Scientist: This site on a putative acyl carrier protein from Pseudomonas mixes acidic side chains with hydrophobic ones on a mostly helical surface. How does a nanobody cover the greasy parts without leaving carboxylates cut off from water and short of partners?

The target sequence is: MNASVAQTCIESKVIALLSGYFPTSQGKIGRCSRLVEDLNVDSVDVVEIIIMLDEAFNVDLPPYQVEAWNSVSDIIHSVAAARGA

The starting nanobody is: QVQLQESGGGLVQAGGSLRLSCAASGRTSSLVSMGWFRQAPGKEREFVAAVFWRSGYTYYADSVKGRFTISRDNAKNTVFLQMNSLKPEDTAVYYCAGAGPYGRFRRASSYDYWGKGTQVTVSS

Backbone model:
Amino acid sequence: MNASVAQTCIESKVIALLSGYFPTSQGKIGRCSRLVEDLNVDSVDVVEIIIMLDEAFNVDLPPYQVEAWNSVSDIIHSVAAARGA
Amino acid sequence: QVQLQESGGGLVQAGGSLRLSCAASGRTSSLVSMGWFRQAPGKEREFVAAVFWRSGYTYYADSVKGRFTISRDNAKNTVFLQMNSLKPEDTAVYYCAGAGPYGRFRRASSYDYWGKGTQVTVSS
């Protein structure tokens, strides 16, 4: 198995988890979706999303990466990095 | 600090239903999630279900998925566990638990606040 397959699995699972977290009326979530502008994420949502991701991937996402999140792609990269470390 | 009080436990026949309630009081703004754990005699405390306070997102143990439904009423600071299709193996003391912003919702050690528990007994 190669790194590109592992990244695709992480991406798919992150998108599935976020799609379950937000109301179905939010529309389709993708890697380019913006957290504030498209998904109306606030600081309370971020806390809940971190816990959900930590549990699902058995990781401990570092706060400094979370503070830099702007899009779903950023979340995917944070999870991938935490899994590789 | 947060205080949690469970209610709704009791004796029920297999196949029956019960609804548990857990009222939270005190500094409830510190809560991120609430959940239910259960403990049968001689066993470790086992995760049952949890709900995120803000979003309402829910998680269930595999053994109860499809039979139990967790929900919350933010206006009343109350979490509910609707238990359907009950089996004798569901017999346990059920504990309400509340957690702040960190930890794992399936892990009992992540929860800072605990109720005293309510007994659920399912007879065959």
């Amino acid at each position: 198995m190669n790194a590109s397959v592992a990244q695709t699995c992480i991406e798919s699972k992150v998108i599935a988890l976020l799609s379950g977290y937000f109301p179905t009326s939010q529309g389709k979530i993708g890697r380019c979706s913006r957290l504030v502008e498209d998904l109306n994420v606030d600081s309370v949502d971020v806390v809940e999303i971190i816990i959900m991701l930590d549990e699902a991937f058995n990781v401990d996402l570092p706060p400094y990466q979370v503070e830099a999140w702007n899009s779903v792609s950023d979340i995917i990269h944070s999870v991938a990095a935490a899994r590789g470390a | 600090q947060v205080q949690l009080q469970e209610s709704g436990g009791g004796l029920v026949q297999a196949g029956g239903s019960l609804r548990l309630s857990c009222a939270a009081s005190g500094r409830t703004s510190s809560l991120v999630s609430m959940g239910w754990f259960r403990q049968a005699p001689g066993k470790e405390r086992e995760f049952v279900a949890a709900v995120f306070w803000r979003s309402g997102y829910t998680y269930y143990a595999d053994s109860v998925k499809g039979r139990f439904t967790i929900s919350r009423d933010n206006a009343k600071n109350t979490v509910f566990l609707q238990m359907n299709s009950l089996k004798p193996e569901d017999t346990a003391v059920y504990y309400c638990a509340g957690a702040g912003p960190y930890g794992r919702f399936r892990r009992a050690s992540s929860y800072d606040y605990w109720g005293k528990g309510t007994q659920v007994t399912v007879s065959s």

Colleague: All structures and binding effects here are inferred by computation, not observed in experiments. Numbering runs sequentially along each chain, with no antibody scheme. Initially, the binder's CDR1 touches target V47, CDR2 gathers around target E48, and CDR3 meets the target from D54 to D60. Each trial alters the baseline, meaning the best design so far.

Scientist: What does F52L in CDR2 do?

Colleague: Predicted affinity increases greatly, and this becomes the baseline. Phenylalanine lies against target E48, I51 and M52; leucine keeps E48 and I51. Binder W53 gains a backbone hydrogen bond to target E48, binder Y59 reaches target E55, and binder R104 trades packing against target E55 for a salt bridge with target D54. Binder Y57 leaves target G20 and Y21. The smaller side chain may let the loops settle more favorably.

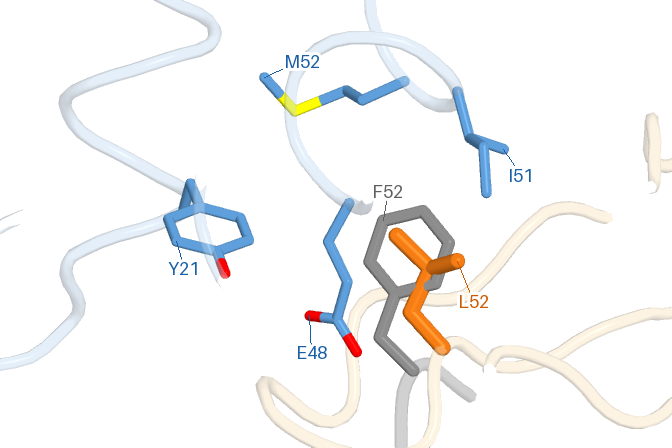
F52L with target Y21, E48, I51 and M52, showing the old side chain in gray, the new in orange and target residues in blue. Each close-up shows one of several predicted models, with close polar atoms joined by dashes; the text follows the consensus of the predictions, so the two can differ.

Scientist: How about V32S in CDR1 with R54K in CDR2?

Colleague: Predicted affinity is lower, so neither is kept. Serine still touches target V47. Lysine retains arginine's salt bridges to target D42 and D45, but its packing shifts from target E48 to D45. A hydroxyl may suit the greasy valine poorly, or lysine may fit less well than arginine; this trial cannot separate them.

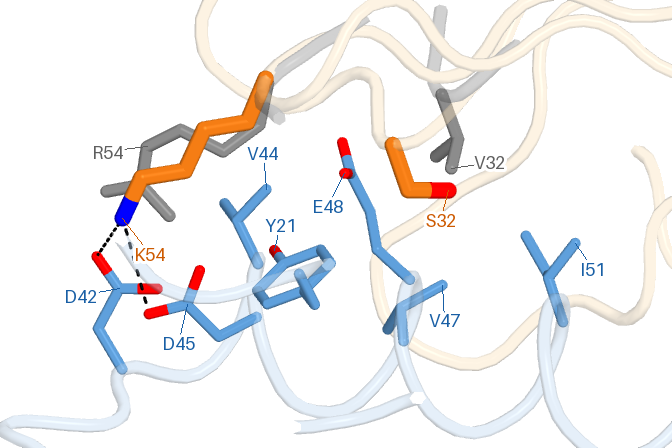
R54K and V32S with target Y21, D42, V44, D45, V47, E48 and I51.

Scientist: And P101E in CDR3?

Colleague: It is predicted to be harmful, and proline stays. Proline rests against target V47, whereas glutamate finds no lasting partner. Binder Y102 picks up target V47 and E48, but binder V32, W53 and R54 each give up an interaction. Extra negative charge near an acidic surface plausibly disturbs the fit.

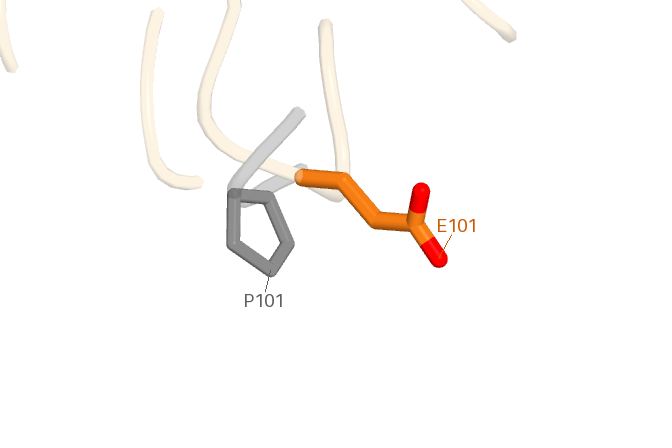
P101E, with the old binder overlaid on the new pose and no target residue near enough to draw.

Scientist: What happens with V32I in CDR1 and F105I in CDR3?

Colleague: The pair comes out ahead in the prediction and joins the baseline. Position 32 still meets target V47, and position 105 still meets target I51 and E55. Binder L52 now reaches target M52, while binder R104 exchanges its salt bridge to target D54 for packing and a hydrogen bond with target N58. Branched aliphatic groups may fit this surface well, though neither substitution can be credited alone.

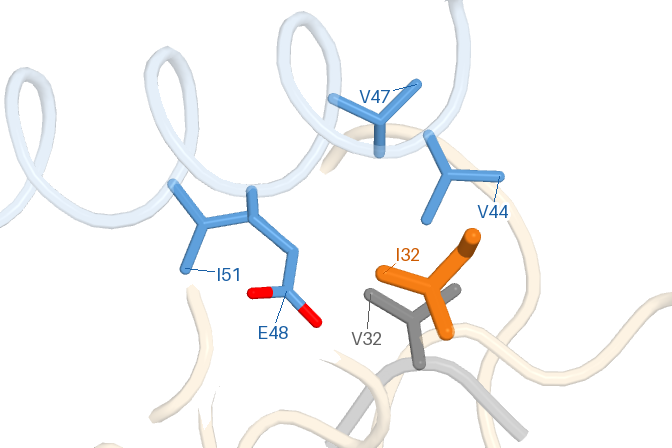
V32I with target V44, V47, E48 and I51.

Scientist: Back in CDR2, what comes of L52G?

Colleague: Predicted affinity decreases sharply, so leucine remains. It covers target E48, I51 and M52, while glycine only grazes E48. Packing also disappears farther away, including that of binder Y102 against target P63. Removing the side chain probably leaves a gap and loosens the surrounding loops.

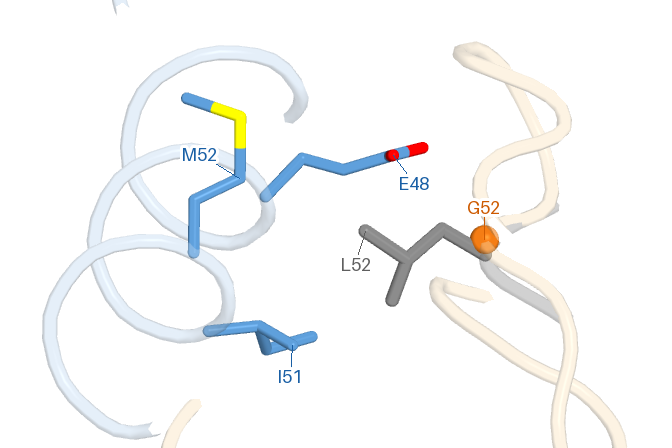
L52G with target E48, I51 and M52.

Scientist: And S55V, in the same loop?

Colleague: That comes out behind in the prediction and is dropped. Valine preserves the contact with target Y21 and the backbone hydrogen bond to target E48, but cannot reproduce serine's side-chain hydrogen bond to that glutamate. This suggests that the carboxylate wants a well-placed donor.

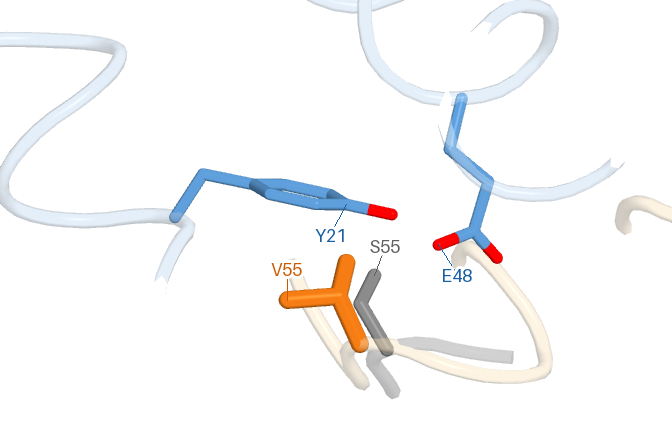
S55V with target Y21 and E48.

Scientist: Next door, how does R54Q fare?

Colleague: Predicted affinity decreases, and arginine is retained. Its salt bridges to target D42 and D45 become hydrogen bonds from a neutral amide, and packing against target E48 is lost. Glutamine reaches the same aspartates, so the missing charge and altered packing are the likely costs.

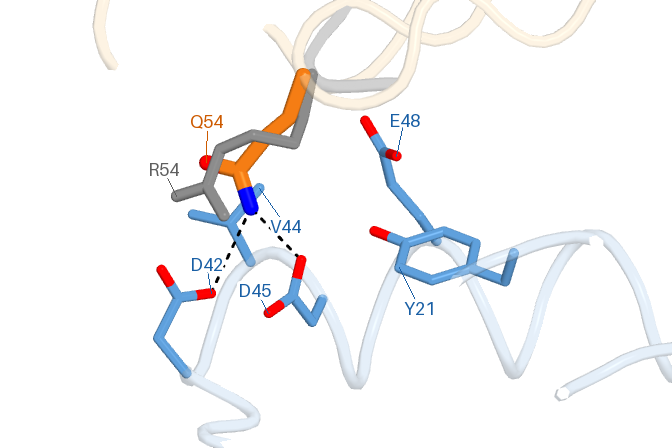
R54Q with target Y21, D42, V44, D45 and E48.

Scientist: What about L52T?

Colleague: Predicted affinity is lower, leaving the baseline as it is. Threonine touches target E48 and I51 and adds a hydrogen bond to E48, but lacks leucine's reach to target M52. The polar bond apparently does not repay the loss of hydrophobic bulk. Alongside phenylalanine and glycine, this points to a medium-sized nonpolar side chain.

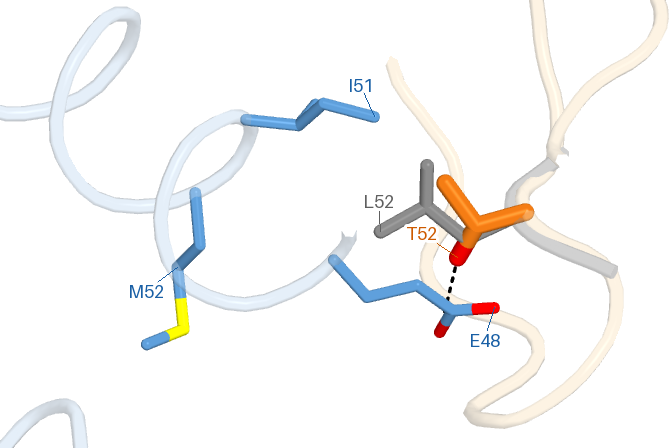
L52T with target E48, I51 and M52.

Scientist: Suppose S55G in CDR2 comes with R104L in CDR3?

Colleague: Together they are predicted to be very harmful, and both are discarded. In the baseline, binder S55 hydrogen-bonds to target E48, while binder R104 forms salt bridges with target E55 and D60 and hydrogen bonds with target N58 and the D54 backbone. The new residues lack those side-chain chemistries. However, the variant cannot be placed reliably on the target, so its contacts are unknown.

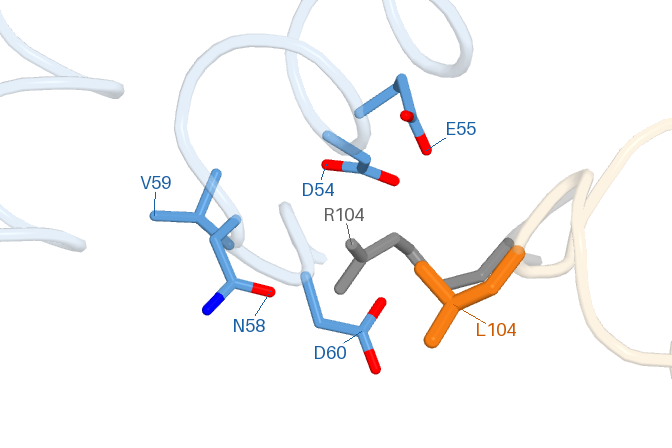
R104L with target D54, E55, N58, V59 and D60.

Scientist: What follows from W53S in CDR2 plus I105L in CDR3?

Colleague: Predicted affinity is about the same, and the baseline stands. Serine keeps tryptophan's backbone hydrogen bond to target E48, which needs no particular side-chain group. Leucine covers target I51 and E55 as isoleucine does, adding a backbone hydrogen bond to E55. Both substitutions may be tolerated, or their effects may cancel.

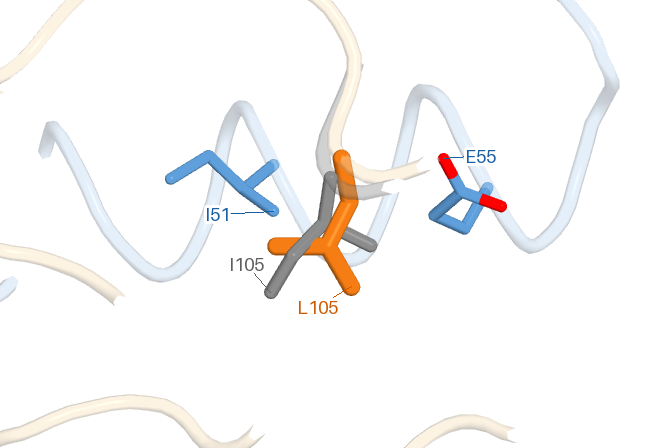
I105L with target I51 and E55.

Scientist: Farther along CDR3, what does R107H do?

Colleague: It is predicted to be harmless, but brings no clear gain and is not kept. Arginine only brushes target D60, and histidine makes no persistent contact. A positive charge at the fringe seems to contribute little, even against an acidic target.

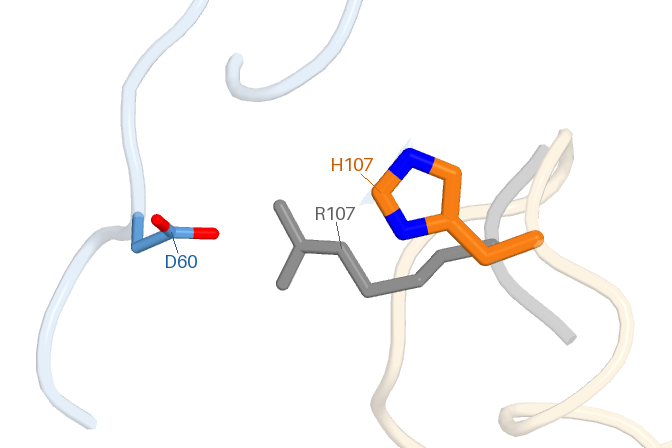
R107H with target D60.

Scientist: And G103N, also in CDR3?

Colleague: It comes out roughly level in the prediction, so glycine stays. Either residue just skims target I51, although binder R104 loses its packing against target N58. There seems to be room for the amide, but little for it to do.

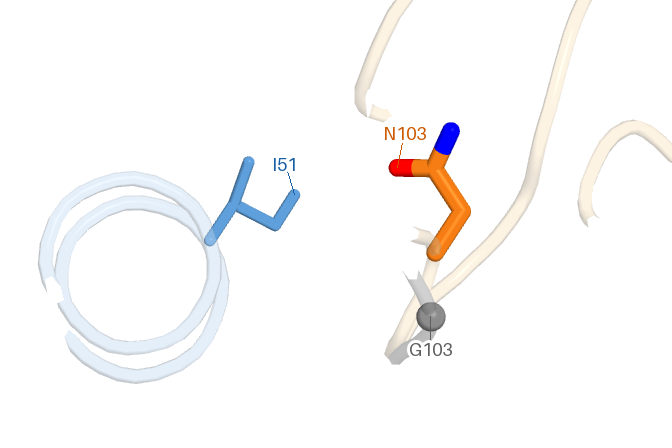
G103N with target I51.

Scientist: How does W53L in CDR2 turn out?

Colleague: Predicted affinity is higher, and leucine is carried forward. The backbone hydrogen bond to target E48 is present before and after, and nothing else changes among the contacts, so they do not explain the gain.

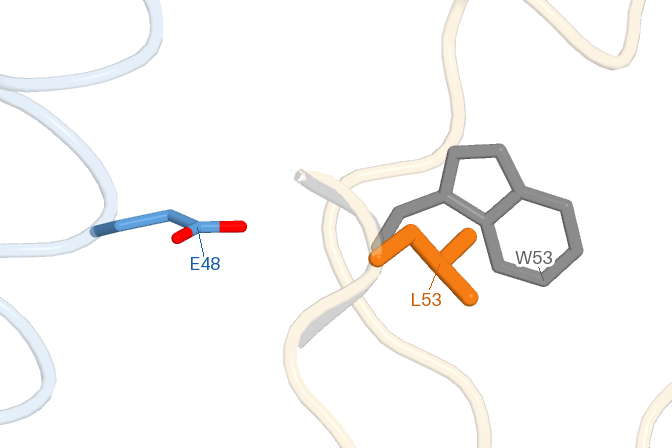
W53L with target E48.

Scientist: What about R107N in CDR3?

Colleague: Predicted affinity is essentially unchanged, and the substitution is left out. The glancing contact with target D60 goes. Binder Y57 gains a hydrogen bond to the backbone of target G20, while binder R104 loses its bond to the backbone of target D54. As with histidine, position 107 looks peripheral.

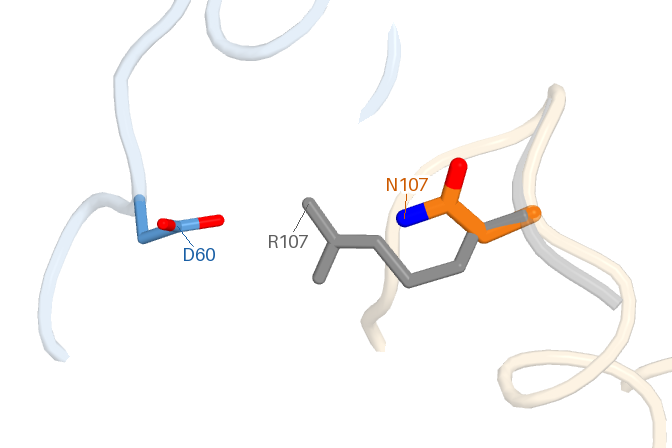
R107N with target D60.

Scientist: What happens when S55Y in CDR2 accompanies R104S in CDR3?

Colleague: The design comes out far behind in the prediction and is set aside. Tyrosine leans against target Y21 and P23 but gives up serine's hydrogen bonding to target E48, and binder L53 loses its backbone bond there too. At position 104, serine only hydrogen-bonds to target D54, leaving none of arginine's salt bridges. Polar anchoring appears to suffer in both loops, though each substitution's share is unclear.

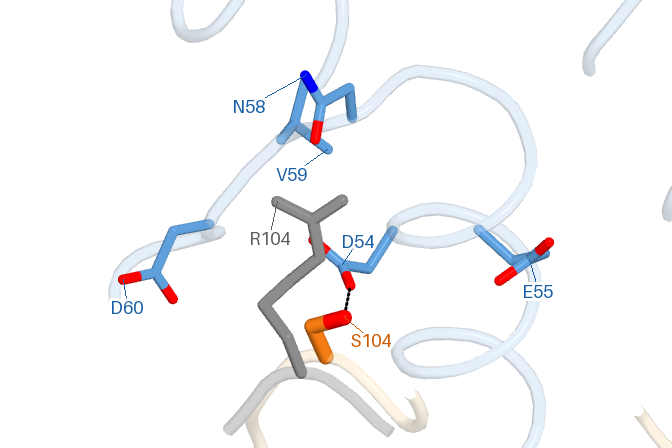
R104S with target D54, E55, N58, V59 and D60.

Scientist: And R54H with R104I, in those same loops?

Colleague: Predicted affinity is much lower, so both arginines stay. Histidine offers hydrogen bonds to target D42 and D45 in place of salt bridges. Isoleucine holds on to nothing where arginine engages target D54, E55, N58 and D60. Packing against target V47, M52 and P63 also recedes. Stripping positive charge from both acidic patches is a plausible cause.

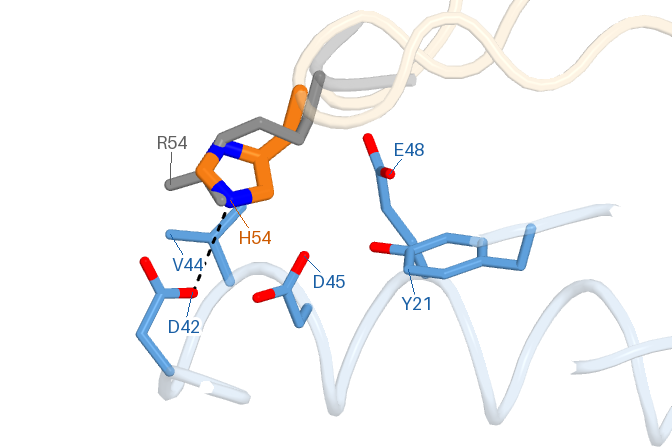
R54H with target Y21, D42, V44, D45 and E48.

Scientist: Within CDR2, what do L52F and L53R do together?

Colleague: Predicted affinity decreases, and the leucines are retained. Phenylalanine touches target E48 and I51 but misses M52. Arginine loses the backbone hydrogen bond to target E48 and hardly contacts it, despite their opposite charges. The result agrees with the earlier preference for leucine at 52, so the arginine's own effect is uncertain.

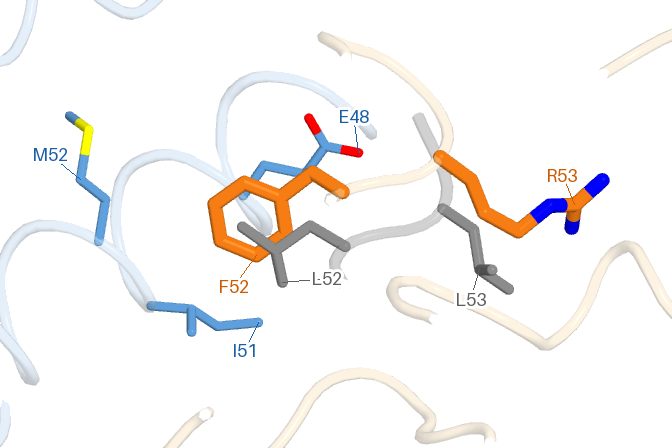
L52F and L53R with target E48, I51 and M52.

Scientist: How about Y57L in CDR2 with P101G in CDR3?

Colleague: The combination is predicted to be helpful and becomes the baseline. Leucine takes over tyrosine's contact with target M52. Glycine only skims target V47 and I51, where proline sits against V47, and binder L52 loses touch with target M52. These contacts do not account for the gain. Glycine might let CDR3 relax, but neither substitution is tested alone.

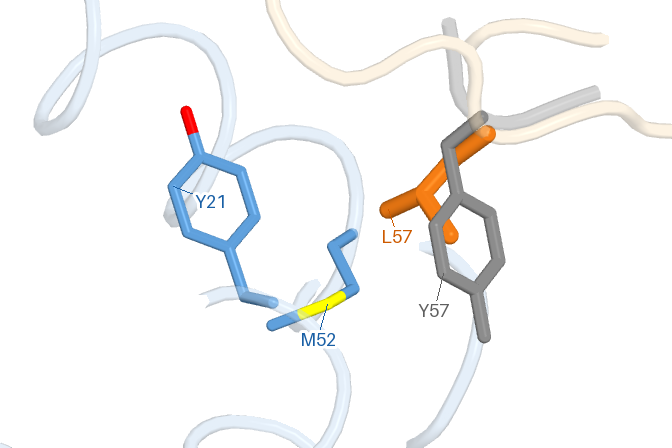
Y57L with target Y21 and M52.

Scientist: Which design is best overall?

Colleague: The one carrying V32I, F52L, W53L, Y57L, P101G and F105I. Its predicted affinity is far higher than the starting nanobody's, and its interface is modelled with confidence.

Its sequence is: QVQLQESGGGLVQAGGSLRLSCAASGRTSSLISMGWFRQAPGKEREFVAAVLLRSGLTYYADSVKGRFTISRDNAKNTVFLQMNSLKPEDTAVYYCAGAGGYGRIRRASSYDYWGKGTQVTVSS

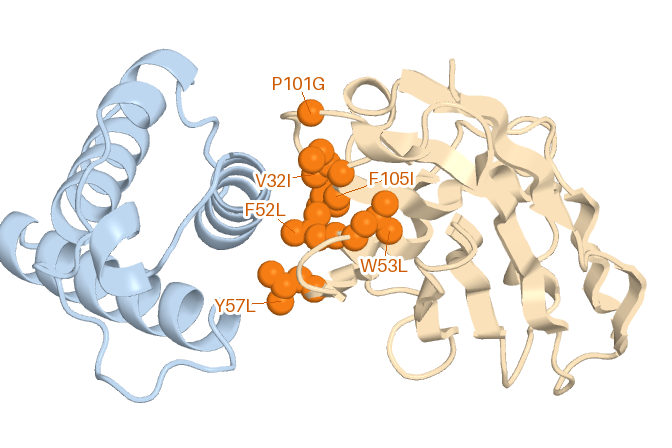
The final complex, with the target in pale blue, the binder in pale orange and side chains that differ from the start as orange spheres.

Scientist: So what does this target want from a binder?

Colleague: The predictions favor aliphatic packing flanked by well-placed positive charges. At binder position 52, leucine against target E48 and I51 does better than phenylalanine, threonine or glycine. Around it, binder I32 meets target V47, binder I105 meets target I51 and E55, and binder L57 meets target M52, although support for these, as for binder G101, comes only from paired substitutions. Leucine is also preferred to tryptophan at 53, for reasons the contacts leave open.

For the acids, the predictions favor arginine at 54 facing target D42 and D45, a small hydrogen-bond donor such as serine at 55 facing target E48, and arginine at 104 facing target E55 and D60. Every design lacking that last arginine has much lower predicted affinity, though each carries another substitution too. Binder R106 pairs with target E55, and binder Y102 covers target V47, I50 and P63, but neither position is varied.

The predictions argue against hollowing out position 52, neutralizing the anchoring arginines, putting a bulkier hydrophobic group at 55, or placing glutamate at 101. Positions 103 and 107 tolerate the substitutions tried, and positive charge appears to earn its place where it can form a steady salt bridge.